Reading Mutations in a Nanobody Against a Helical Target

A lone phenylalanine lies among the alanines and polar side chains of a helical surface on our target, the helicase-associated domain-containing protein from Sinomonas atrocyanea. The binder facing it is a nanobody of 113 residues.

The target sequence: MNRDLHTRFGRDITGLPALRQQGEQEFAARANELSAFMRERDRAPEAAAAHDAAEARLGSWLDGQRAADRRGRLSPHRADALQGVLGRGWSSAR

The starting nanobody: DVQLVESGGGLVQPGGSLRLSCAASESISGFLALAWYRQGPGEQRELVAVIYRNGGTNYADSVKGRFTISRDNAKNMVYLLMSNLRPEDTAVYYCNRNPNGPWGQGTQVTVSS

This is the structural model for those sequences.
């Protein structure tokens, strides 16, 4: 799970306009980090990366996006953006 | 680092239109998300619109239906078409790939009544 800044990520999804915009800024920033990671490493980041806290945080974030997509809770534009980087089936378990 | 240079601002009457441009110093095709932000007098910088590489967009509620973000990866350009401008749209507008900077000088939009 994402332990950074003490983990209240769901609070940013309240439906208020300012909080939705904060959540979109955060998604865009993480999506750009993911794209850079995949370009550099030619693989998805892993939440279990014991030796790279930045990779572990990004992998944990990505796992959250995968779970949200599998549950039908990821907005279509976000799901499409991640599919473009990771390919079809990107949100499947494992 | 990629440098992003904003242009196209100016003085416009309420109800008018402007198109802002953002020229990148290097290829933008690798950036998954690109965005326009704005900062009004005495205010914090706020997200206006974001565009993803696949064409997906998201807009602040205050500009939805009036502004259109687009990107041209071949030309390394991002655009913001602003229509039906209002005095409250007066701000310096910035193009960036996330809120962590660095930020350019921006381009001033002034909507005077």
């Amino acid at each position: 799970m994402n332990r950074d800044l003490h983990t209240r990520f769901g609070r940013d999804i309240t439906g208020l306009p300012a909080l939705r915009q904060q959540g979109e800024q955060e998604f865009a920033a993480r999506a750009n980090e993911l794209s850079a990671f995949m370009r550099e490493r030619d693989r998805a980041p892993e939440a279990a990366a014991a030796h790279d806290a930045a990779e572990a945080r990004l992998g944990s974030w990505l796992d959250g996006q995968r779970a949200a997509d599998r549950r039908g809770r990821l907005s279509p534009h976000r799901a499409d953006a991640l599919q473009g980087v990771l390919g079809r089936g990107w949100s499947s378990a494992r | 680092d990629v440098q992003l240079v904003e242009s196209g601002g100016g003085l416009v009457q309420p109800g008018g239109s402007l198109r802002l441009s953002c020229a990148a110093s290097e290829s933008i095709s690798g950036f998954l998300a690109l965005a326009w932000y704005r900062q009004g007098p005495g205010e914090q910088r706020e997200l206006v619109a974001v565009i993803y590489r696949n064409g997906g967009t998201n807009y602040a509620d205050s500009v939805k239906g009036r502004f259109t973000i687009s990107r041209d990866n071949a030309k390394n350009m991002v655009y913001l078409l602003m229509s039906n401008l209002r005095p409250e749209d007066t701000a310096v507008y910035y193009c960036n790939r996330n809120p962590n900077g660095p930020w350019g000088q921006g381009t001033q939009v002034t909507v005077s009544s």

All structures and mutation effects here are computed, not measured. Residues are numbered sequentially along each chain, without an antibody numbering scheme. Every mutation is in the binder, and each variant is compared with the parent sequence, meaning the best design up to that point.

Binder G30, in CDR1, hydrogen-bonds through its backbone to target R39. Does the G30R variant bind less well than the parent sequence?

Prediction: No, it binds far better, and G30R is carried forward. The backbone bond persists, and binder R53 gains a hydrogen bond to target S35. The new arginine sits near the like charge of target R39, so the benefit may be indirect, coming from how the loops settle.

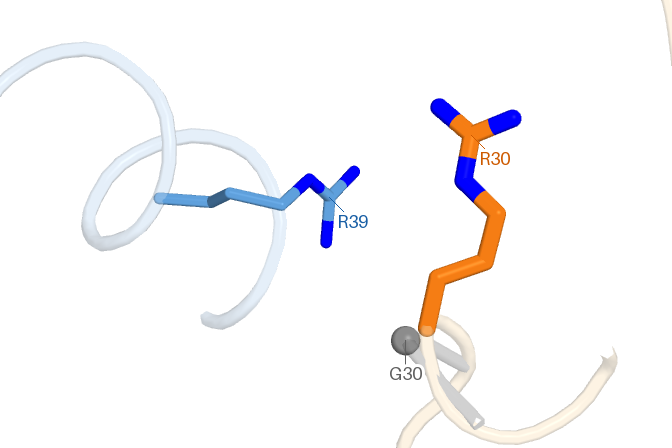
G30R beside target R39, with the old residue in gray, the new one in orange and the target in blue. The close-ups each come from a single predicted structure, whose polar contacts are dashed; only those that persist from model to model count as bonds in the text.

Binder R53, in CDR2, now hydrogen-bonds to target S35. What does R53M do to affinity?

Prediction: Affinity decreases sharply, and R53 stays. Methionine finds no lasting contact with the target. It is long like arginine but has no side-chain donor for the serine hydroxyl, which probably contributes to the loss.

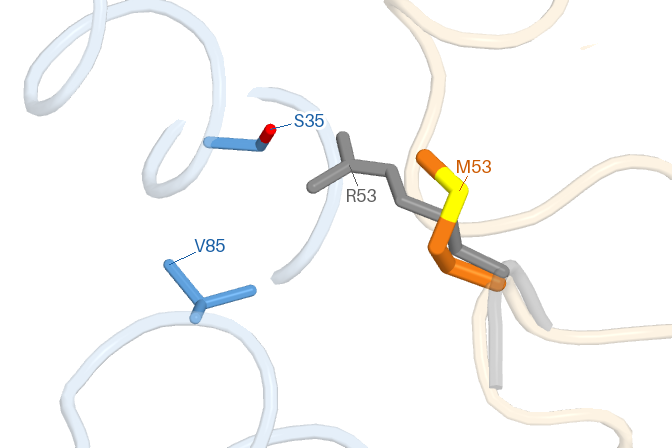
R53M with target S35 and V85.

Next door, binder N54 rests against target D80 and hydrogen-bonds to its backbone. True or false: would N54R boost affinity?

Prediction: True, affinity goes up, and N54R joins the parent sequence. Arginine lies against target D80 and G84 and forms a salt bridge with D80. Pairing with the carboxylate seems worth more than the backbone bond it replaces.

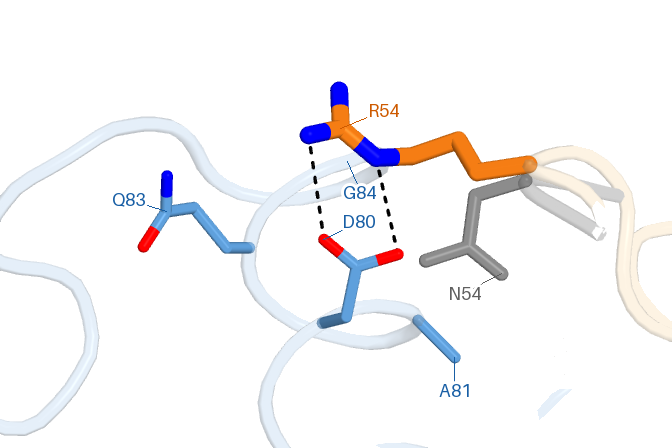
N54R with target D80, A81, Q83 and G84.

Binder L32, in CDR1, nestles against target A31 and V85, while its backbone hydrogen-bonds to target N32. Would L32G be a gain or a loss for binding?

Prediction: A large loss, so leucine stays. The variant cannot be placed reliably on the target. Glycine presumably uncovers the small hydrophobic patch and may also make the loop too flexible.

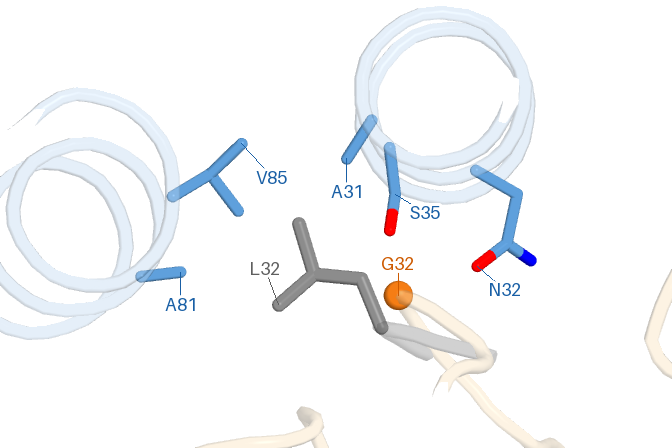
L32G overlaid on the parent pose, with target A31, N32 and V85.

Take that leucine again, together with binder G56 in CDR2, which only grazes target H77. With L32F and G56D, is binding tightened or loosened?

Prediction: Greatly loosened, by the look of it, and neither mutation is kept. No convincing complex emerges. The ring may be too bulky, or the loop may need its glycine, but this pair cannot tell us which.

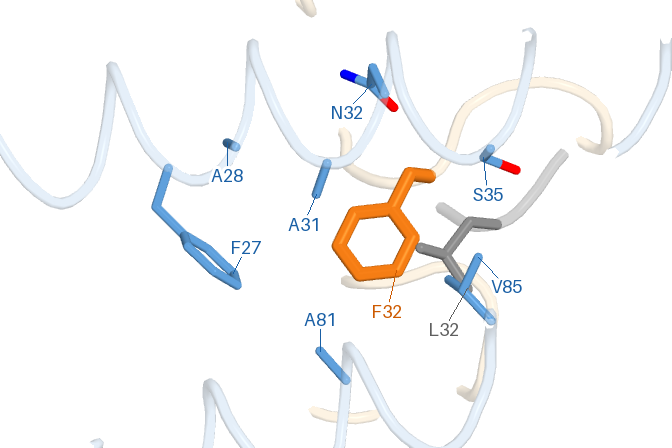
L32F with target F27, A31, N32 and V85.

Binder V50, in CDR2, leans on target E24. Can you tell whether the V50A variant binds less or more avidly than the parent sequence?

Prediction: Far less avidly, so valine remains. The binding orientation becomes uncertain. The contact with target E24 hardly explains so large an effect, and valine may also support the neighboring binder side chains.

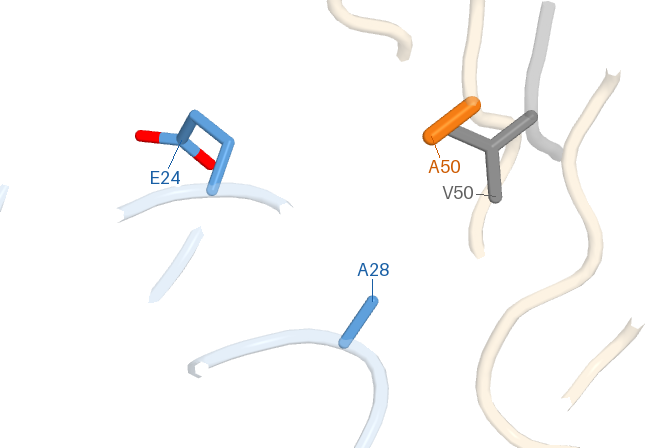
V50A with target E24 and A28.

Binder R54 pairs with target D80 and touches G84, while binder P99, in CDR3, rests on target Q25 and A29. Does a variant with R54T and P99T bind less well than the parent sequence?

Prediction: Yes, less well, and it is set aside. The binder shifts, its T54 merely brushes target D80 and A81, and its T99 holds no stable contact. Binder R53 also loses its bond to target S35. Either mutation could be responsible.

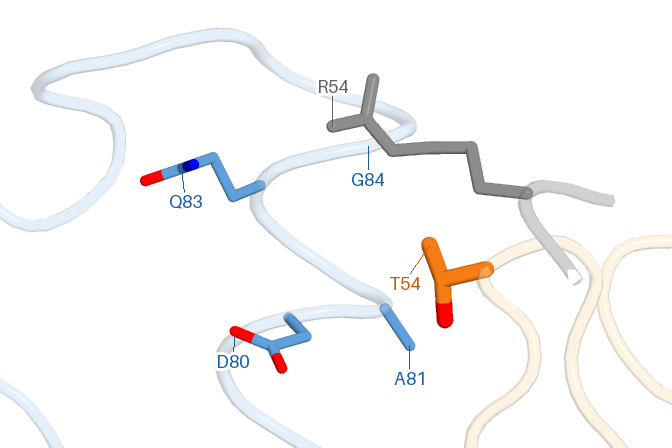
R54T with target D80, A81, Q83 and G84.

Binder Y52, in CDR2, lies against the target's phenylalanine, F27, along with target A28, H77 and A81, and it hydrogen-bonds to target E24. How would you judge the effect of Y52D on affinity?

Prediction: Affinity falls steeply, and tyrosine is retained. The model finds no dependable way to dock the variant. Aspartate is probably too short to fill the ring's space, and it would bring a negative charge toward target E24.

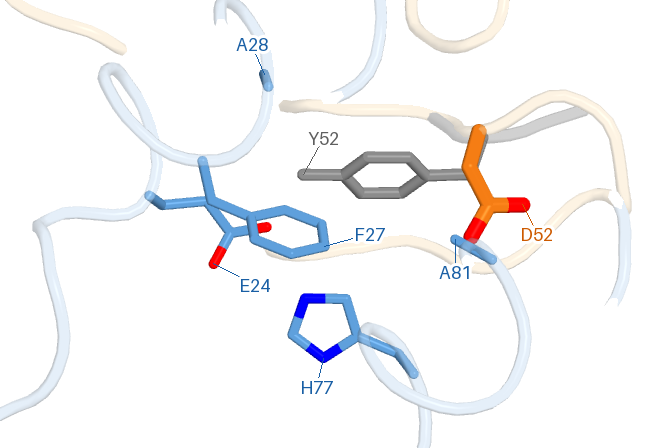
Y52D overlaid on the parent pose, with target E24, F27, A28, H77 and A81.

Binder A33, in CDR1, touches target A28 and makes a backbone hydrogen bond to target N32, while binder R54 holds its salt bridge to target D80. Is it true or false that A33Q with R54K raises affinity?

Prediction: False; affinity drops a long way, and both are discarded. There is no trustworthy complex to inspect. Lysine preserves the positive charge, so crowding by glutamine is a plausible cause, though the two effects are not separated.

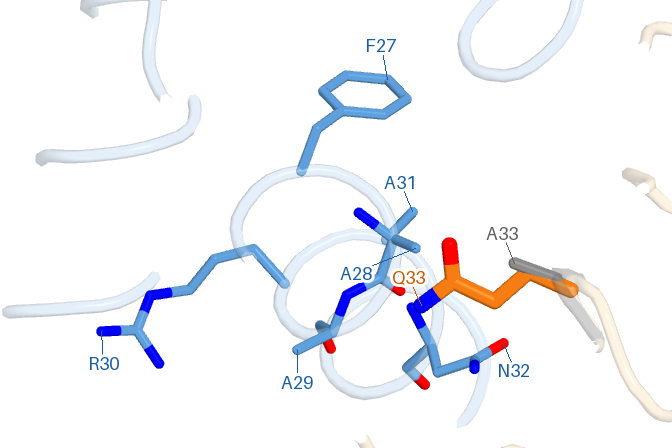
A33Q overlaid on the parent pose, with target A28, A29, A31 and N32.

Return to binder Y52, with its ring against target F27 and its bond to target E24. Would Y52I be a gain or a loss?

Prediction: A heavy loss, leaving the parent sequence unchanged. The binder's placement is again unresolved. Hydrophobicity alone appears insufficient, since branched isoleucine offers neither the flat face nor the hydroxyl of tyrosine.

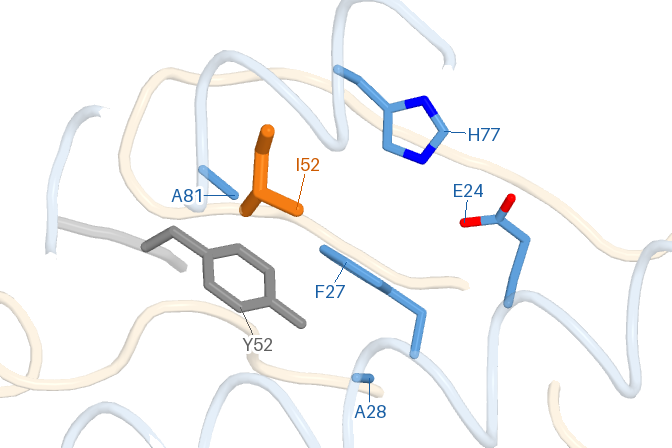
Y52I with target E24, F27, A28, H77 and A81.

Binder N58, in CDR2, sits against target E24 and H77. Does N58P tighten or loosen binding?

Prediction: Seemingly neither, and proline is not adopted. It touches the same target residues, which suggests that the asparagine amide adds little here. Binder V50 loses its contact with target E24 at no apparent cost.

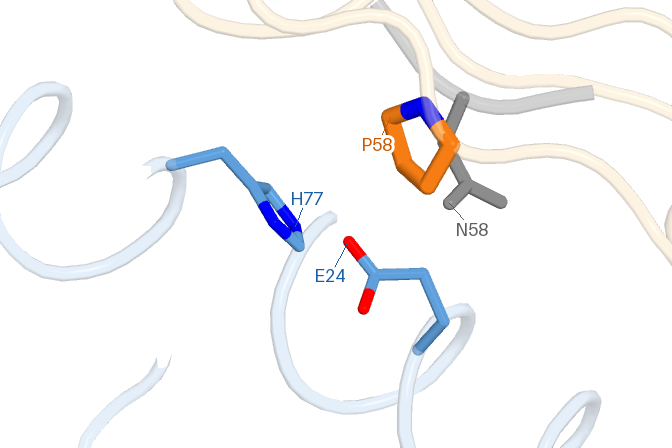
N58P with target E24 and H77.

Binder R30 lies near the positive charge of target R39, and binder Y52 spans target E24, F27 and their neighbors. Would you expect R30E with Y52Q to bind less or more avidly?

Prediction: Much less avidly, and the pair is dropped. No well-defined binding mode appears. Glutamate might attract target R39, but any such benefit is hidden. Losing the tyrosine could be enough to explain the result, given its other replacements.

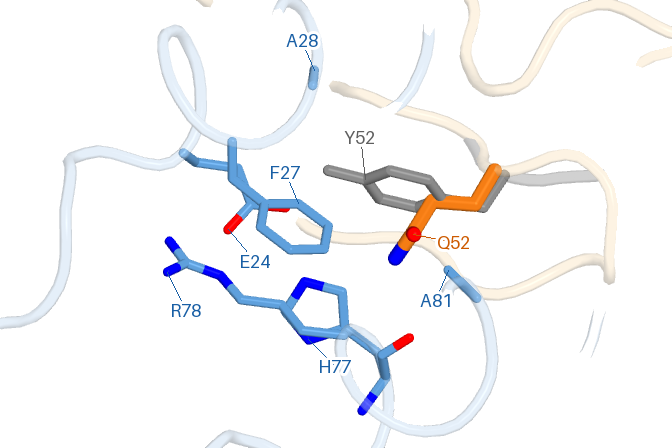
Y52Q overlaid on the parent pose, with target E24, F27, H77 and A81.

Binder P99 contacts target Q25 and A29. Does the P99N variant bind less well than the parent sequence?

Prediction: Yes, less well, so proline stays. Asparagine still reaches target Q25 but no longer A29. The compact proline ring may suit this surface better, or its rigidity may help hold CDR3 in shape.

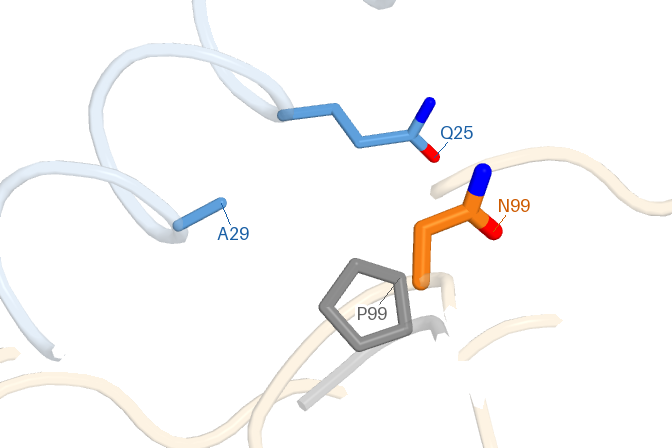
P99N with target Q25 and A29.

Binder N58 still touches target E24 and H77, whereas binder G101, in CDR3, has no regular partner on the target. What effect do N58F and G101A together have on affinity?

Prediction: Affinity increases greatly, and both enter the parent sequence. Binder F58 lies across target R20, Q21 and E24, while binder A101 remains without a steady contact. Binder D61 picks up target P17, although binder V50 and P99 let go of target E24 and A29, respectively. The ring plausibly benefits from the methylene stems of those long polar side chains, but an indirect contribution from alanine cannot be excluded.

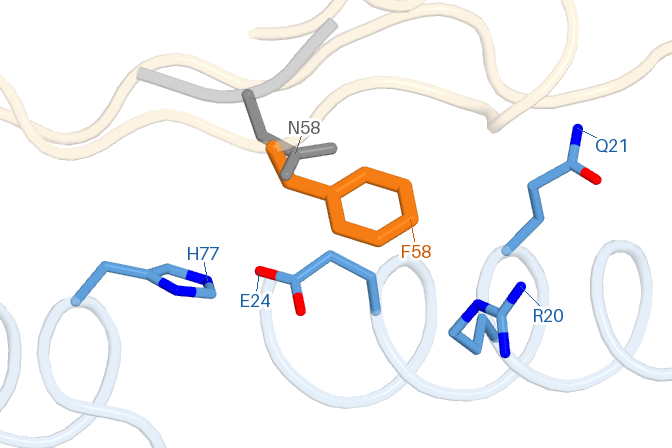
N58F with target R20, Q21, E24 and H77.

Binder Y52 sits among target E24, F27, A28, H77 and A81, and binder G56 skims target H77. True or false: would Y52P with G56S improve affinity?

Prediction: False; affinity goes far down, and neither is kept. The model cannot settle on a complex. Proline removes the aromatic side chain and constrains the backbone, a likely cause, while the role of serine remains unknown.

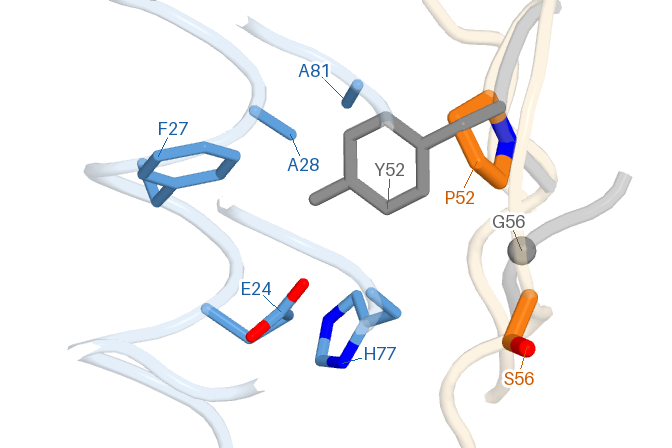
Y52P and G56S overlaid on the parent pose, with target E24, F27, A28, H77 and A81.

Binder F58 covers target R20, Q21 and E24. Is F58L a gain or a loss for binding?

Prediction: A large loss, so phenylalanine stays. Leucine touches target E24 and H77, as asparagine did. Binder L47 loses contact with target E24, and binder Y52 loses both its bond to target E24 and its contact with target A28. Because binder A101 is unchanged, this comparison suggests that the ring itself matters, perhaps also by seating its neighbors.

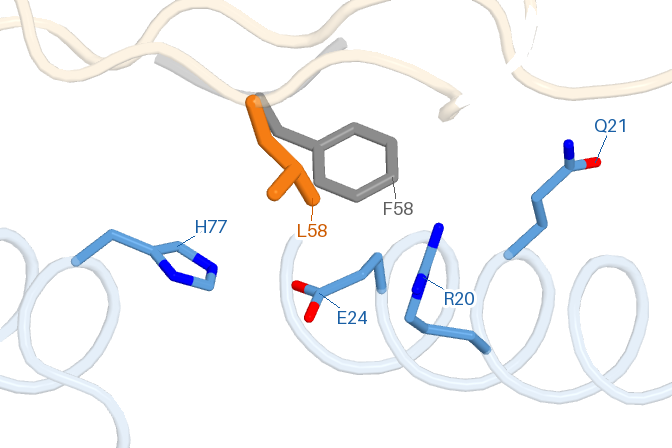
F58L with target R20, Q21, E24 and H77.

Binder R54 engages target D80 and G84, and binder N98, in CDR3, touches target A29. With R54N and N98W, does binding tighten or loosen?

Prediction: It appears to loosen greatly, and the parent sequence stands. Binder N54 trades the salt bridge for its original bond to the backbone of target D80. Binder W98 meets target Q25 and A29 and makes a backbone bond to target N32, and binder P99 regains target A29. However, binder E46 and L47 lose their hydrogen bonds to target Q21, and binder D61 leaves target P17. The reversion probably costs something, and tryptophan may add local contacts at the framework's expense.

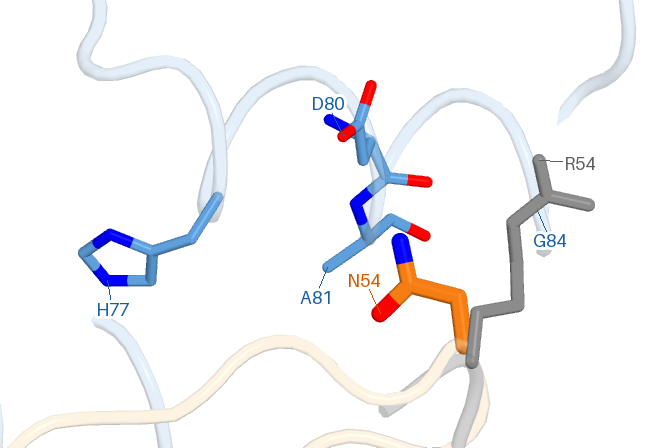
R54N with target H77, D80, A81 and G84.

Binder A33 sets its methyl group against target A28, with its backbone bonded to target N32. Does the A33H variant bind less or more avidly than the parent sequence?

Prediction: Far less avidly, and alanine is kept. No reliable arrangement of the two proteins results. Histidine probably cannot fit so close to the helix, a reading that also suits the earlier variant with glutamine here.

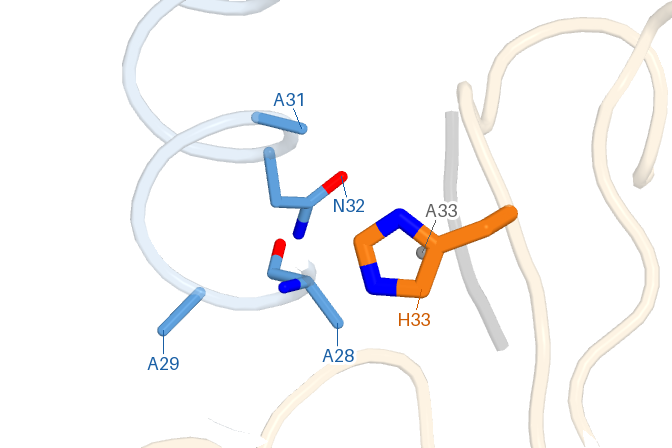
A33H with target A28, A29, A31 and N32.

The best design overall carries G30R, N54R, N58F and G101A. It is predicted to bind far better than the starting nanobody, and its interface is modelled with confidence.

Its sequence: DVQLVESGGGLVQPGGSLRLSCAASESISRFLALAWYRQGPGEQRELVAVIYRRGGTFYADSVKGRFTISRDNAKNMVYLLMSNLRPEDTAVYYCNRNPNAPWGQGTQVTVSS

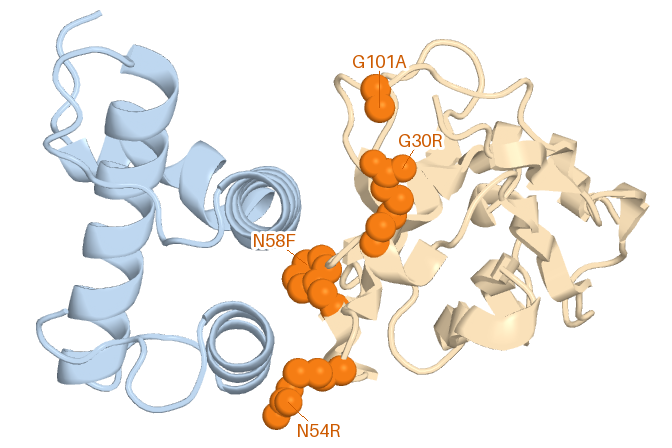
The whole final complex, with the target in pale blue, the binder in pale orange and the side chains that differ from the start as orange spheres.

So what does this target want from a binder? The predictions favor aromatic side chains in CDR2: tyrosine at binder position 52, lying against target F27 and bonding to target E24, and phenylalanine at 58, across target R20, Q21 and E24. They favor arginine at binder positions 53 and 54, to reach target S35 and D80, and also at 30, where the direct contacts do not explain the benefit.

Around target N32, the predictions favor a close fit, with leucine at binder position 32 covering target A31 and V85, and a small alanine at 33. They also favor keeping binder V50 and P99, possibly for structural support. Binder A101 is never tested alone, and neither are the framework contacts with target P17, R20 and Q21, although those look worth preserving.

The changes to avoid, on these predictions, are replacing either aromatic ring, enlarging binder A33, trimming binder L32 or V50, and giving up the polar contacts of binder R53 and R54.